# A minibinder for the strand and helices of a RelE/StbE toxin

The binder covers a surface made of an exposed strand, the helices that follow it, and a stretch near the target's C-terminus, with acidic and hydrophobic side chains close together. The target is a RelE/StbE-family mRNA interferase toxin from a type II toxin-antitoxin system of an Actinomycetes bacterium.

Target sequence: MMPFKLEFLDLAFDEWCKLDSAVATRLRKKLDRRLEQPRIESQRLHGTLADCFKIRDDKSGSRVVYVIEDDEHVVLVVSVGKRADGAAYRIAEARRD

Starting binder, 63 residues: EPPPLNLPAAERNANGRGWTVRYPDGPVPVVRAEITRLSRRRTRYRLTLADGRTLSLVLERPR

Backbone model:
């Protein structure tokens, strides 16, 4: 199966760039592996974020939150950090035309 | 001339031309940007960086 393409919302990328380099390195390895099969139901979030999945760095507690855009074959990162503040709003904005 | 990147993680180069992405492991200049309008509110920037990395960003216009 062809891996998904990785994209970031601009705000999520700003959050990514604030990570410690060691945290970013660990999360990127996990993210790259997740791109091969990104729909992992045990990692799905709840409530308003039910369309999202997470990847967590166990050492720091930082996480990547993403949605899957199947039609585009894209994993879109919508939030990075210890909290998913505003992720629901970002998802709604990303889906408007 | 590339369009302006208006991201906190991207800095204008010291010579006033082009941009640099501030990755957690250090700054990397942008050497090419491919821009695709996805919708009225969304634009994709596909960036090629000086160290060979690529980066795809989706910028959303505020309301």
């Amino acid at each position: 199966m062809m891996p998904f393409k990785l994209e970031f919302l601009d705000l999520a990328f700003d959050e990514w760039c604030k990570l410690d380099s060691a945290v970013a390195t660990r999360l990127r390895k996990k993210l790259d592996r997740r791109l091969e099969q990104p729909r992992i139901e045990s990692q799905r979030l709840h409530g308003t974020l039910a369309d999202c999945f997470k990847i967590r760095d166990d050492k720091s507690g930082s996480r990547v939150v993403y949605v899957i855009e199947d039609d585009e074959h894209v994993v879109l990162v919508v939030s990075v950090g210890k909290r998913a503040d505003g992720a629901a709003y970002r998802i709604a904005e990303a889906r408007r035309d | 001339e590339p369009p302006p990147l208006n991201l906190p993680a991207a800095e204008r180069n010291a010579n006033g031309r082009g941009w640099t992405v501030r990755y957690p492991d250090g700054p990397v200049p942008v050497v090419r940007a491919e821009i695709t309008r996805l919708s009225r509110r969304r634009t994709r920037y596909r960036l090629t960086l000086a160290d060979g990395r690529t980066l795809s960003l989706v910028l959303e216009r505020p309301r």

All structures and all shifts in binding are computed predictions, unchecked by experiment. Each variant changes the binder and is compared with the baseline, the best design up to that point.

## The paired strands and neighboring helix

Binder S56 forms a backbone hydrogen bond with target F8 and rests against target E7. What does S56->T do?

Result: Predicted affinity is about the same, and the baseline stays. Threonine makes the same contacts, so there appears to be room for its methyl group.

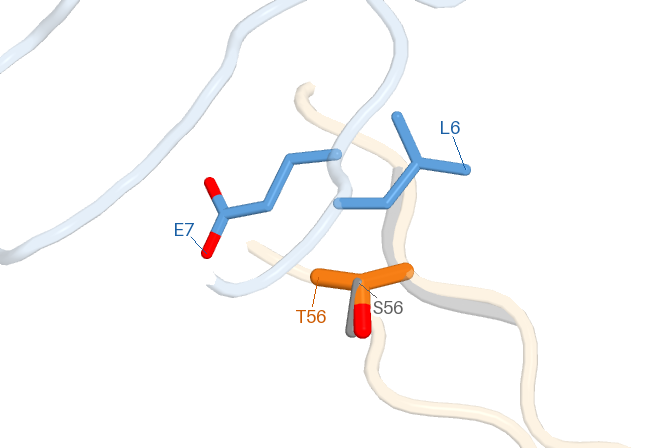
S56->T beside target L6 and E7, with the old side chain gray, the new one orange and target residues blue. Throughout, dashed lines are the polar contacts of just the one model drawn; the text follows the consensus of the predictions, so the two can differ.

What about S56->K, which puts a long, positive side chain beside target E7?

Result: Predicted binding is much weaker, so serine stays. Lysine keeps the contacts with target E7 and F8 but gains no salt bridge, and binder L55 loses its packing against F8. The longer side chain may disturb the local fit, though the contacts hardly explain so large a drop.

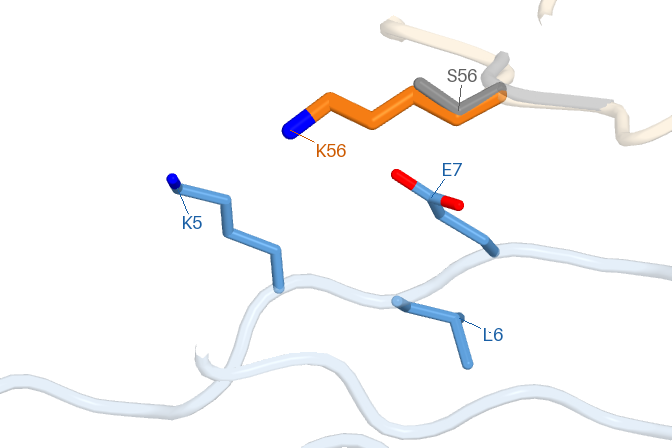
S56->K with target K5, L6 and E7.

Binder L7 lies against target D10, V21 against target F13, and R22 grazes target C17. How do L7->D, V21->A and R22->Y fare together?

Result: The variant ranks far lower and is dropped. It has no reliable modelled pose. Repulsion from target D10 and reduced cover for F13 are plausible causes, but neither is isolated.

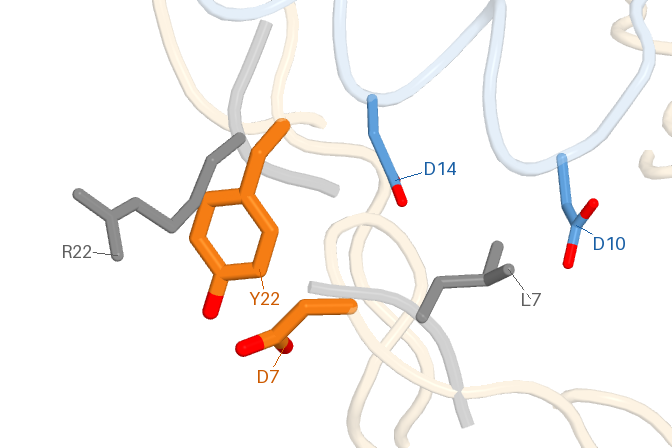
L7->D and R22->Y with target D10 and D14.

## The target's C-terminal end

Binder R63 forms a salt bridge with target E93 while sitting near the positive target R96. What follows from R63->L?

Result: The ranking holds level, and the change is not kept. Leucine makes no lasting target contact. Losing an attraction and a repulsion together may roughly cancel out.

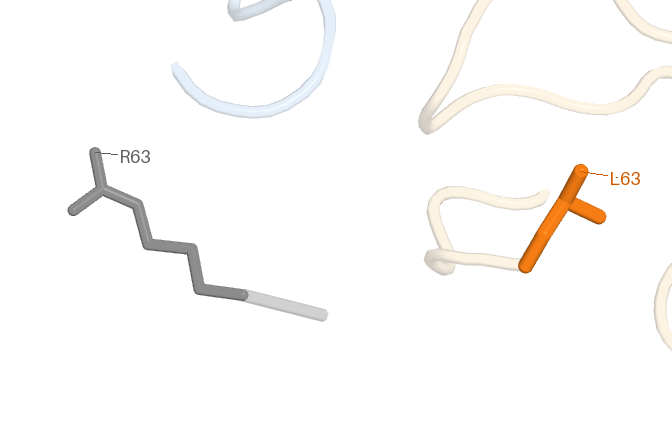
R63->L, with the old binder overlaid on the new pose and no target residue near enough to draw.

Binder R41 also pairs with target E93 and lies near R96. Does R41->T matter?

Result: Predicted binding is essentially unchanged, and arginine stays. Threonine only brushes target R96, suggesting that this salt bridge also brings little net benefit.

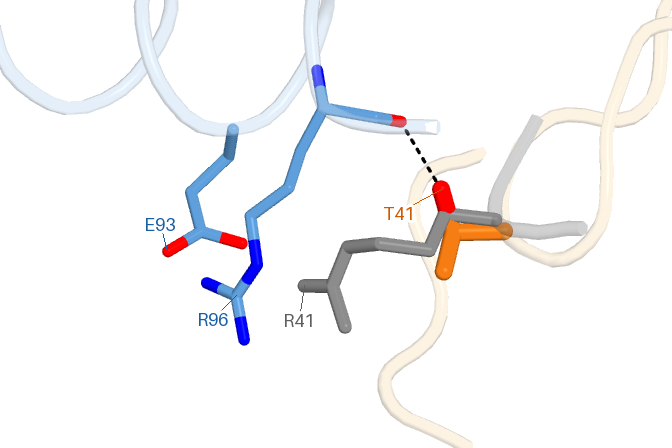
R41->T near target E93 and R96.

## Contacts on either side of the strand

Binder P8 sits in a loop, against D14 of the target helix. What is the effect of P8->H?

Result: Predicted affinity increases, and H8 enters the baseline. Histidine packs against target D10, L11 and D14, and hydrogen bonds to D10 through both backbone and side chain. Binder A9 shifts its backbone bond from target D14 to D10 and leaves C17, while binder L55 leaves target F8. The broader polar contact with the acidic helix probably outweighs these losses.

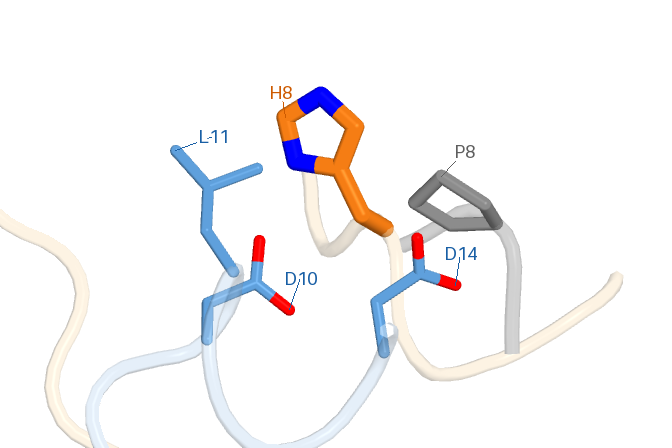
P8->H against target D10, L11 and D14.

Binder E60, on the pairing strand, touches target A94. How does E60->Q compare?

Result: The change is predicted to boost binding and is carried forward. Glutamine still touches target A94 and adds a hydrogen bond to the backbone of target R90. Its amide can donate to a carbonyl, which glutamate cannot, and shedding a negative charge may also suit this acidic surface.

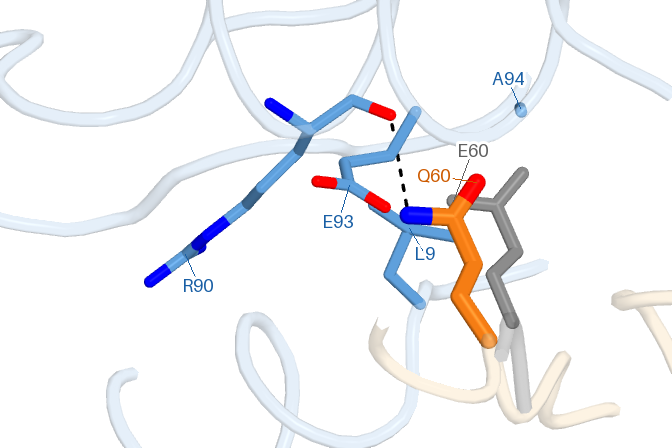
E60->Q among target L9, R90, E93 and A94.

Binder loop residue Y23 leans on target F13. What happens when Y23->F removes its hydroxyl?

Result: Predicted affinity decreases, so tyrosine is retained. Phenylalanine still meets target F13, but binder H8 loses its contacts with target D10. Binder H8 and A9 instead make backbone bonds to target D14, and A9 regains target C17. The hydroxyl may help position that loop indirectly.

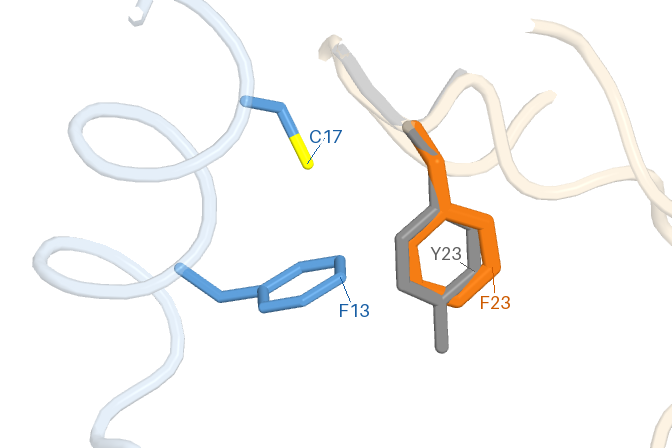
Y23->F beside target F13 and C17.

## The binder's loops

Binder P3, near the N-terminus, has no persistent contact with the target. What does P3->L bring?

Result: The variant ranks about equally, leaving the baseline in place. Leucine finds no steady partner either, probably because this position lies outside the interface.

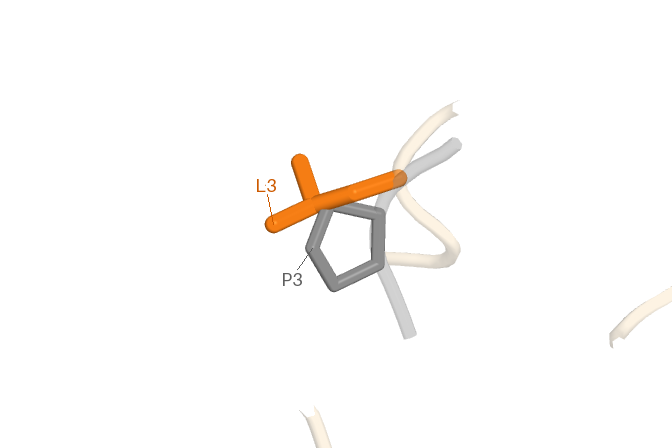
P3->L, with no target residue close enough to show.

Binder H8 contacts target D10, L11 and D14, N15 has no regular target partner, and Y23 touches target F13. What comes of combining H8->P, N15->D and Y23->F?

Result: Predicted binding is weaker, and the set is discarded. Proline touches only target D14, binder D15 stays unengaged, and F23 keeps target F13. Binder A9 loses its bond to target D10, although A9 and L55 regain their earlier packing. The decline fits the single changes at positions 8 and 23, while the role of N15->D is unknown.

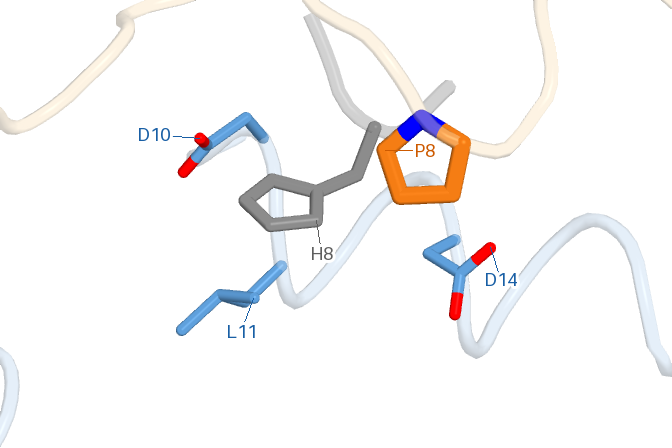
H8->P with target D10, L11 and D14.

In this baseline, binder R41 pairs with target E93, lies near R96 and rests on D97. How does R41->Q rank?

Result: It ranks about the same and is not adopted. Glutamine merely skims those target residues, and binder S39 loses its hydrogen bond to target D97. These peripheral contacts again seem dispensable.

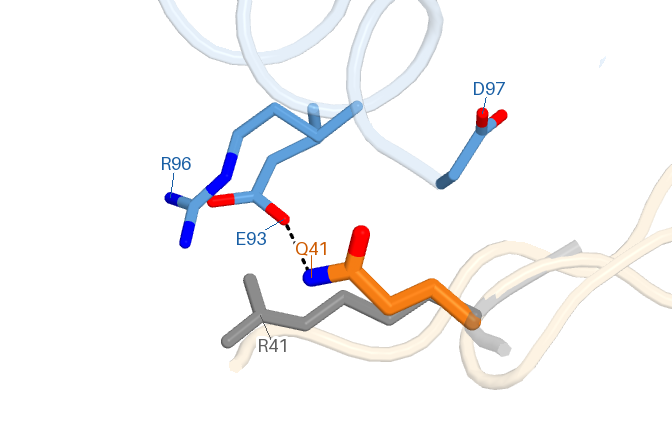
R41->Q near target E93, R96 and D97.

## Around target E7 and F13

Binder H8 engages target D10, L11 and D14, R44 forms salt bridges with target E7 and E72, and S56 meets target E7 and F8. What do H8->F, R44->E and S56->D do together?

Result: Predicted affinity decreases sharply, and none is kept. The binder cannot be placed with confidence. New carboxylates near target E7 probably repel it, and phenylalanine lacks histidine's hydrogen-bonding groups, but their separate effects are unresolved.

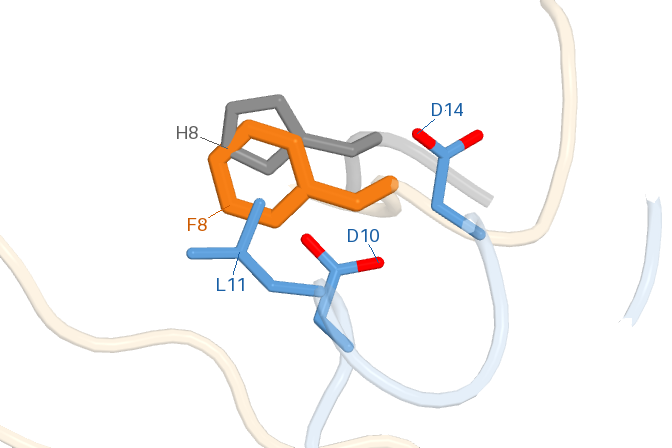
H8->F with target D10, L11 and D14, the variant overlaid on the earlier design's pose.

Binder R22 grazes target C17, strand residue L57 packs against target F13, and R63 contacts target E93 and R96. What is predicted for R22->K, L57->V and R63->H?

Result: Predicted binding is stronger, and all three join the baseline. Valine touches target D10 as well as F13, K22 still grazes target C17, and H63 only brushes target E93 and R96. Binder S56 gains a hydrogen bond to target E7, and A9 regains target C17 but loses its bond to D10. Packing against target L76 and D97 is also lost. Valine's preference for strands or reduced repulsion from target R96 could help, but no single change can be credited.

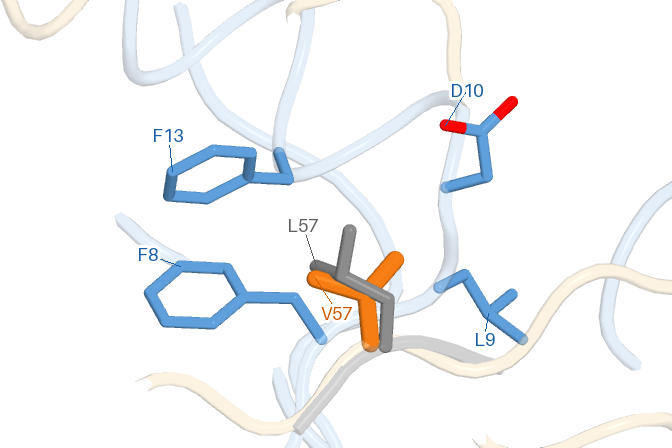
L57->V among target F8, L9, D10 and F13.

Binder V57 now sits against target D10 and F13. What does V57->A do there?

Result: The change is predicted to diminish binding greatly, so valine stays. No dependable pose emerges. Since both leucine and valine support the modelled interface, alanine is probably too small to pack against target F13.

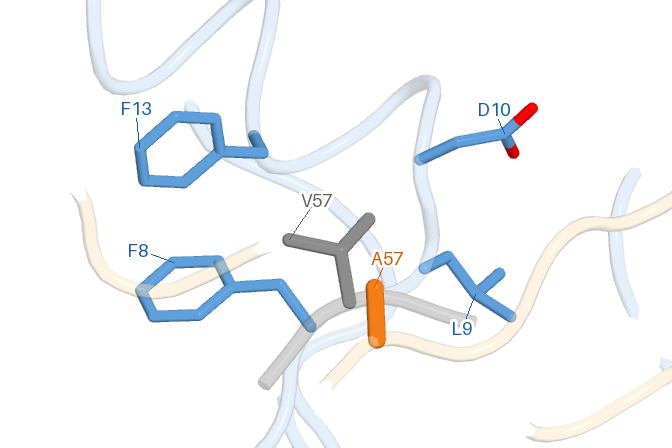
V57->A with target F8, L9, D10 and F13.

## The flanking loops and central strand

Binder loop residue R40 holds no steady target contact. Does R40->N make a difference?

Result: Predicted affinity hardly moves, and the baseline stands. Asparagine makes only a glancing contact with target D97, apparently too slight to matter.

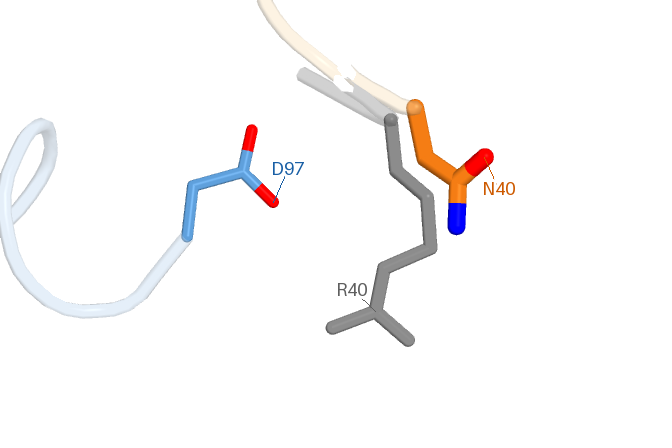
R40->N near target D97.

Binder H8 contacts target D10, L11 and D14, and R41 pairs with target E93 and D97. Binder V58 rests on target L9 and makes backbone bonds with F8 and D10. How do H8->Q, R41->Y and V58->T fare?

Result: The variant ranks lower and is set aside. Binder Q8 contacts only target D14, and Y41 lies against target R96. T58 keeps valine's contacts and hydrogen bonds to target E7, which loses its bonds to binder R46 and S56. Binder A9 and R42 gain bonds to target D14 and A94, respectively. Losing histidine's hold on target D10 is a plausible cause, though not an isolated one.

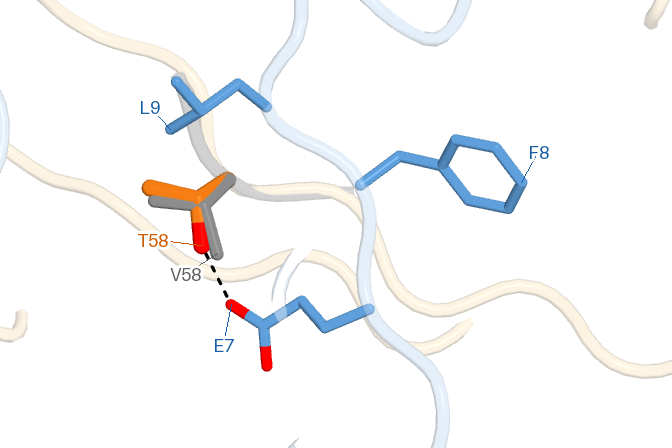
V58->T beside target E7, F8 and L9.

Binder loop residue P24 nestles among target W16, C17, S21 and A24. What does P24->I do?

Result: Predicted binding is far weaker, and proline remains. Isoleucine only skims target W16, S21 and T25. Hydrogen bonds from binder R41 to target E93 and from S56 to target E7 disappear, while R42 gains one to target A94. Proline's compact ring probably both fits this patch and sets the loop's shape.

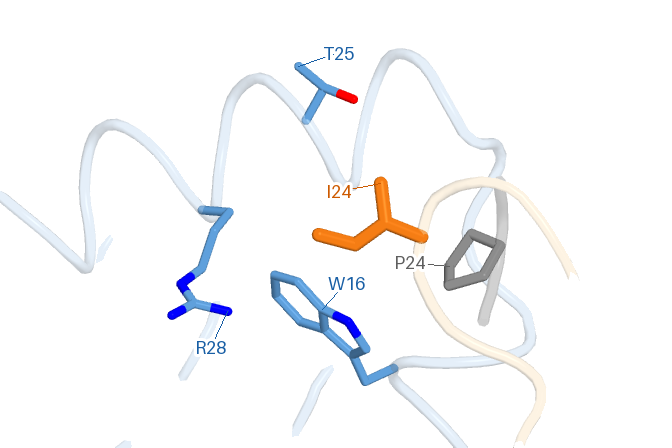
P24->I with target W16, T25 and R28, the old binder overlaid on the new pose.

## The whole interface

The best design carries P8->H, R22->K, L57->V, E60->Q and R63->H. It ranks far higher than the start, and its interface is predicted with confidence.

Final binder: EPPPLNLHAAERNANGRGWTVKYPDGPVPVVRAEITRLSRRRTRYRLTLADGRTLSVVLQRPH

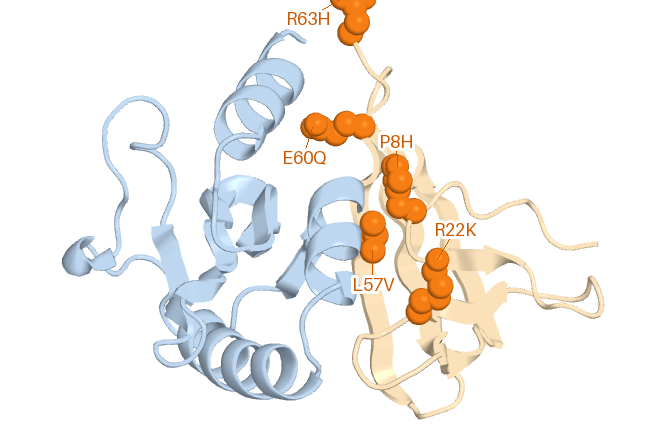
The final complex, with the target pale blue, the binder pale orange and side chains that differ from the start as orange spheres.

The predictions favor a binder strand whose positions 56 and 58 pair with the backbone of target F8 and D10, with serine or threonine at 56 and valine or leucine at 57 against target F13. Around that strand, they favor histidine at 8 to bond with target D10, tyrosine at 23, proline at 24 beside target W16, and glutamine at 60 to reach the backbone of target R90.

They disfavor lysine at binder position 56, alanine at 57, phenylalanine at 23 and isoleucine at 24. Acidic side chains near target E7 or D10 also look risky, though that evidence comes only from combined changes. Binder positions 3, 40, 41 and 63 accept the single changes tried with little effect on predicted binding.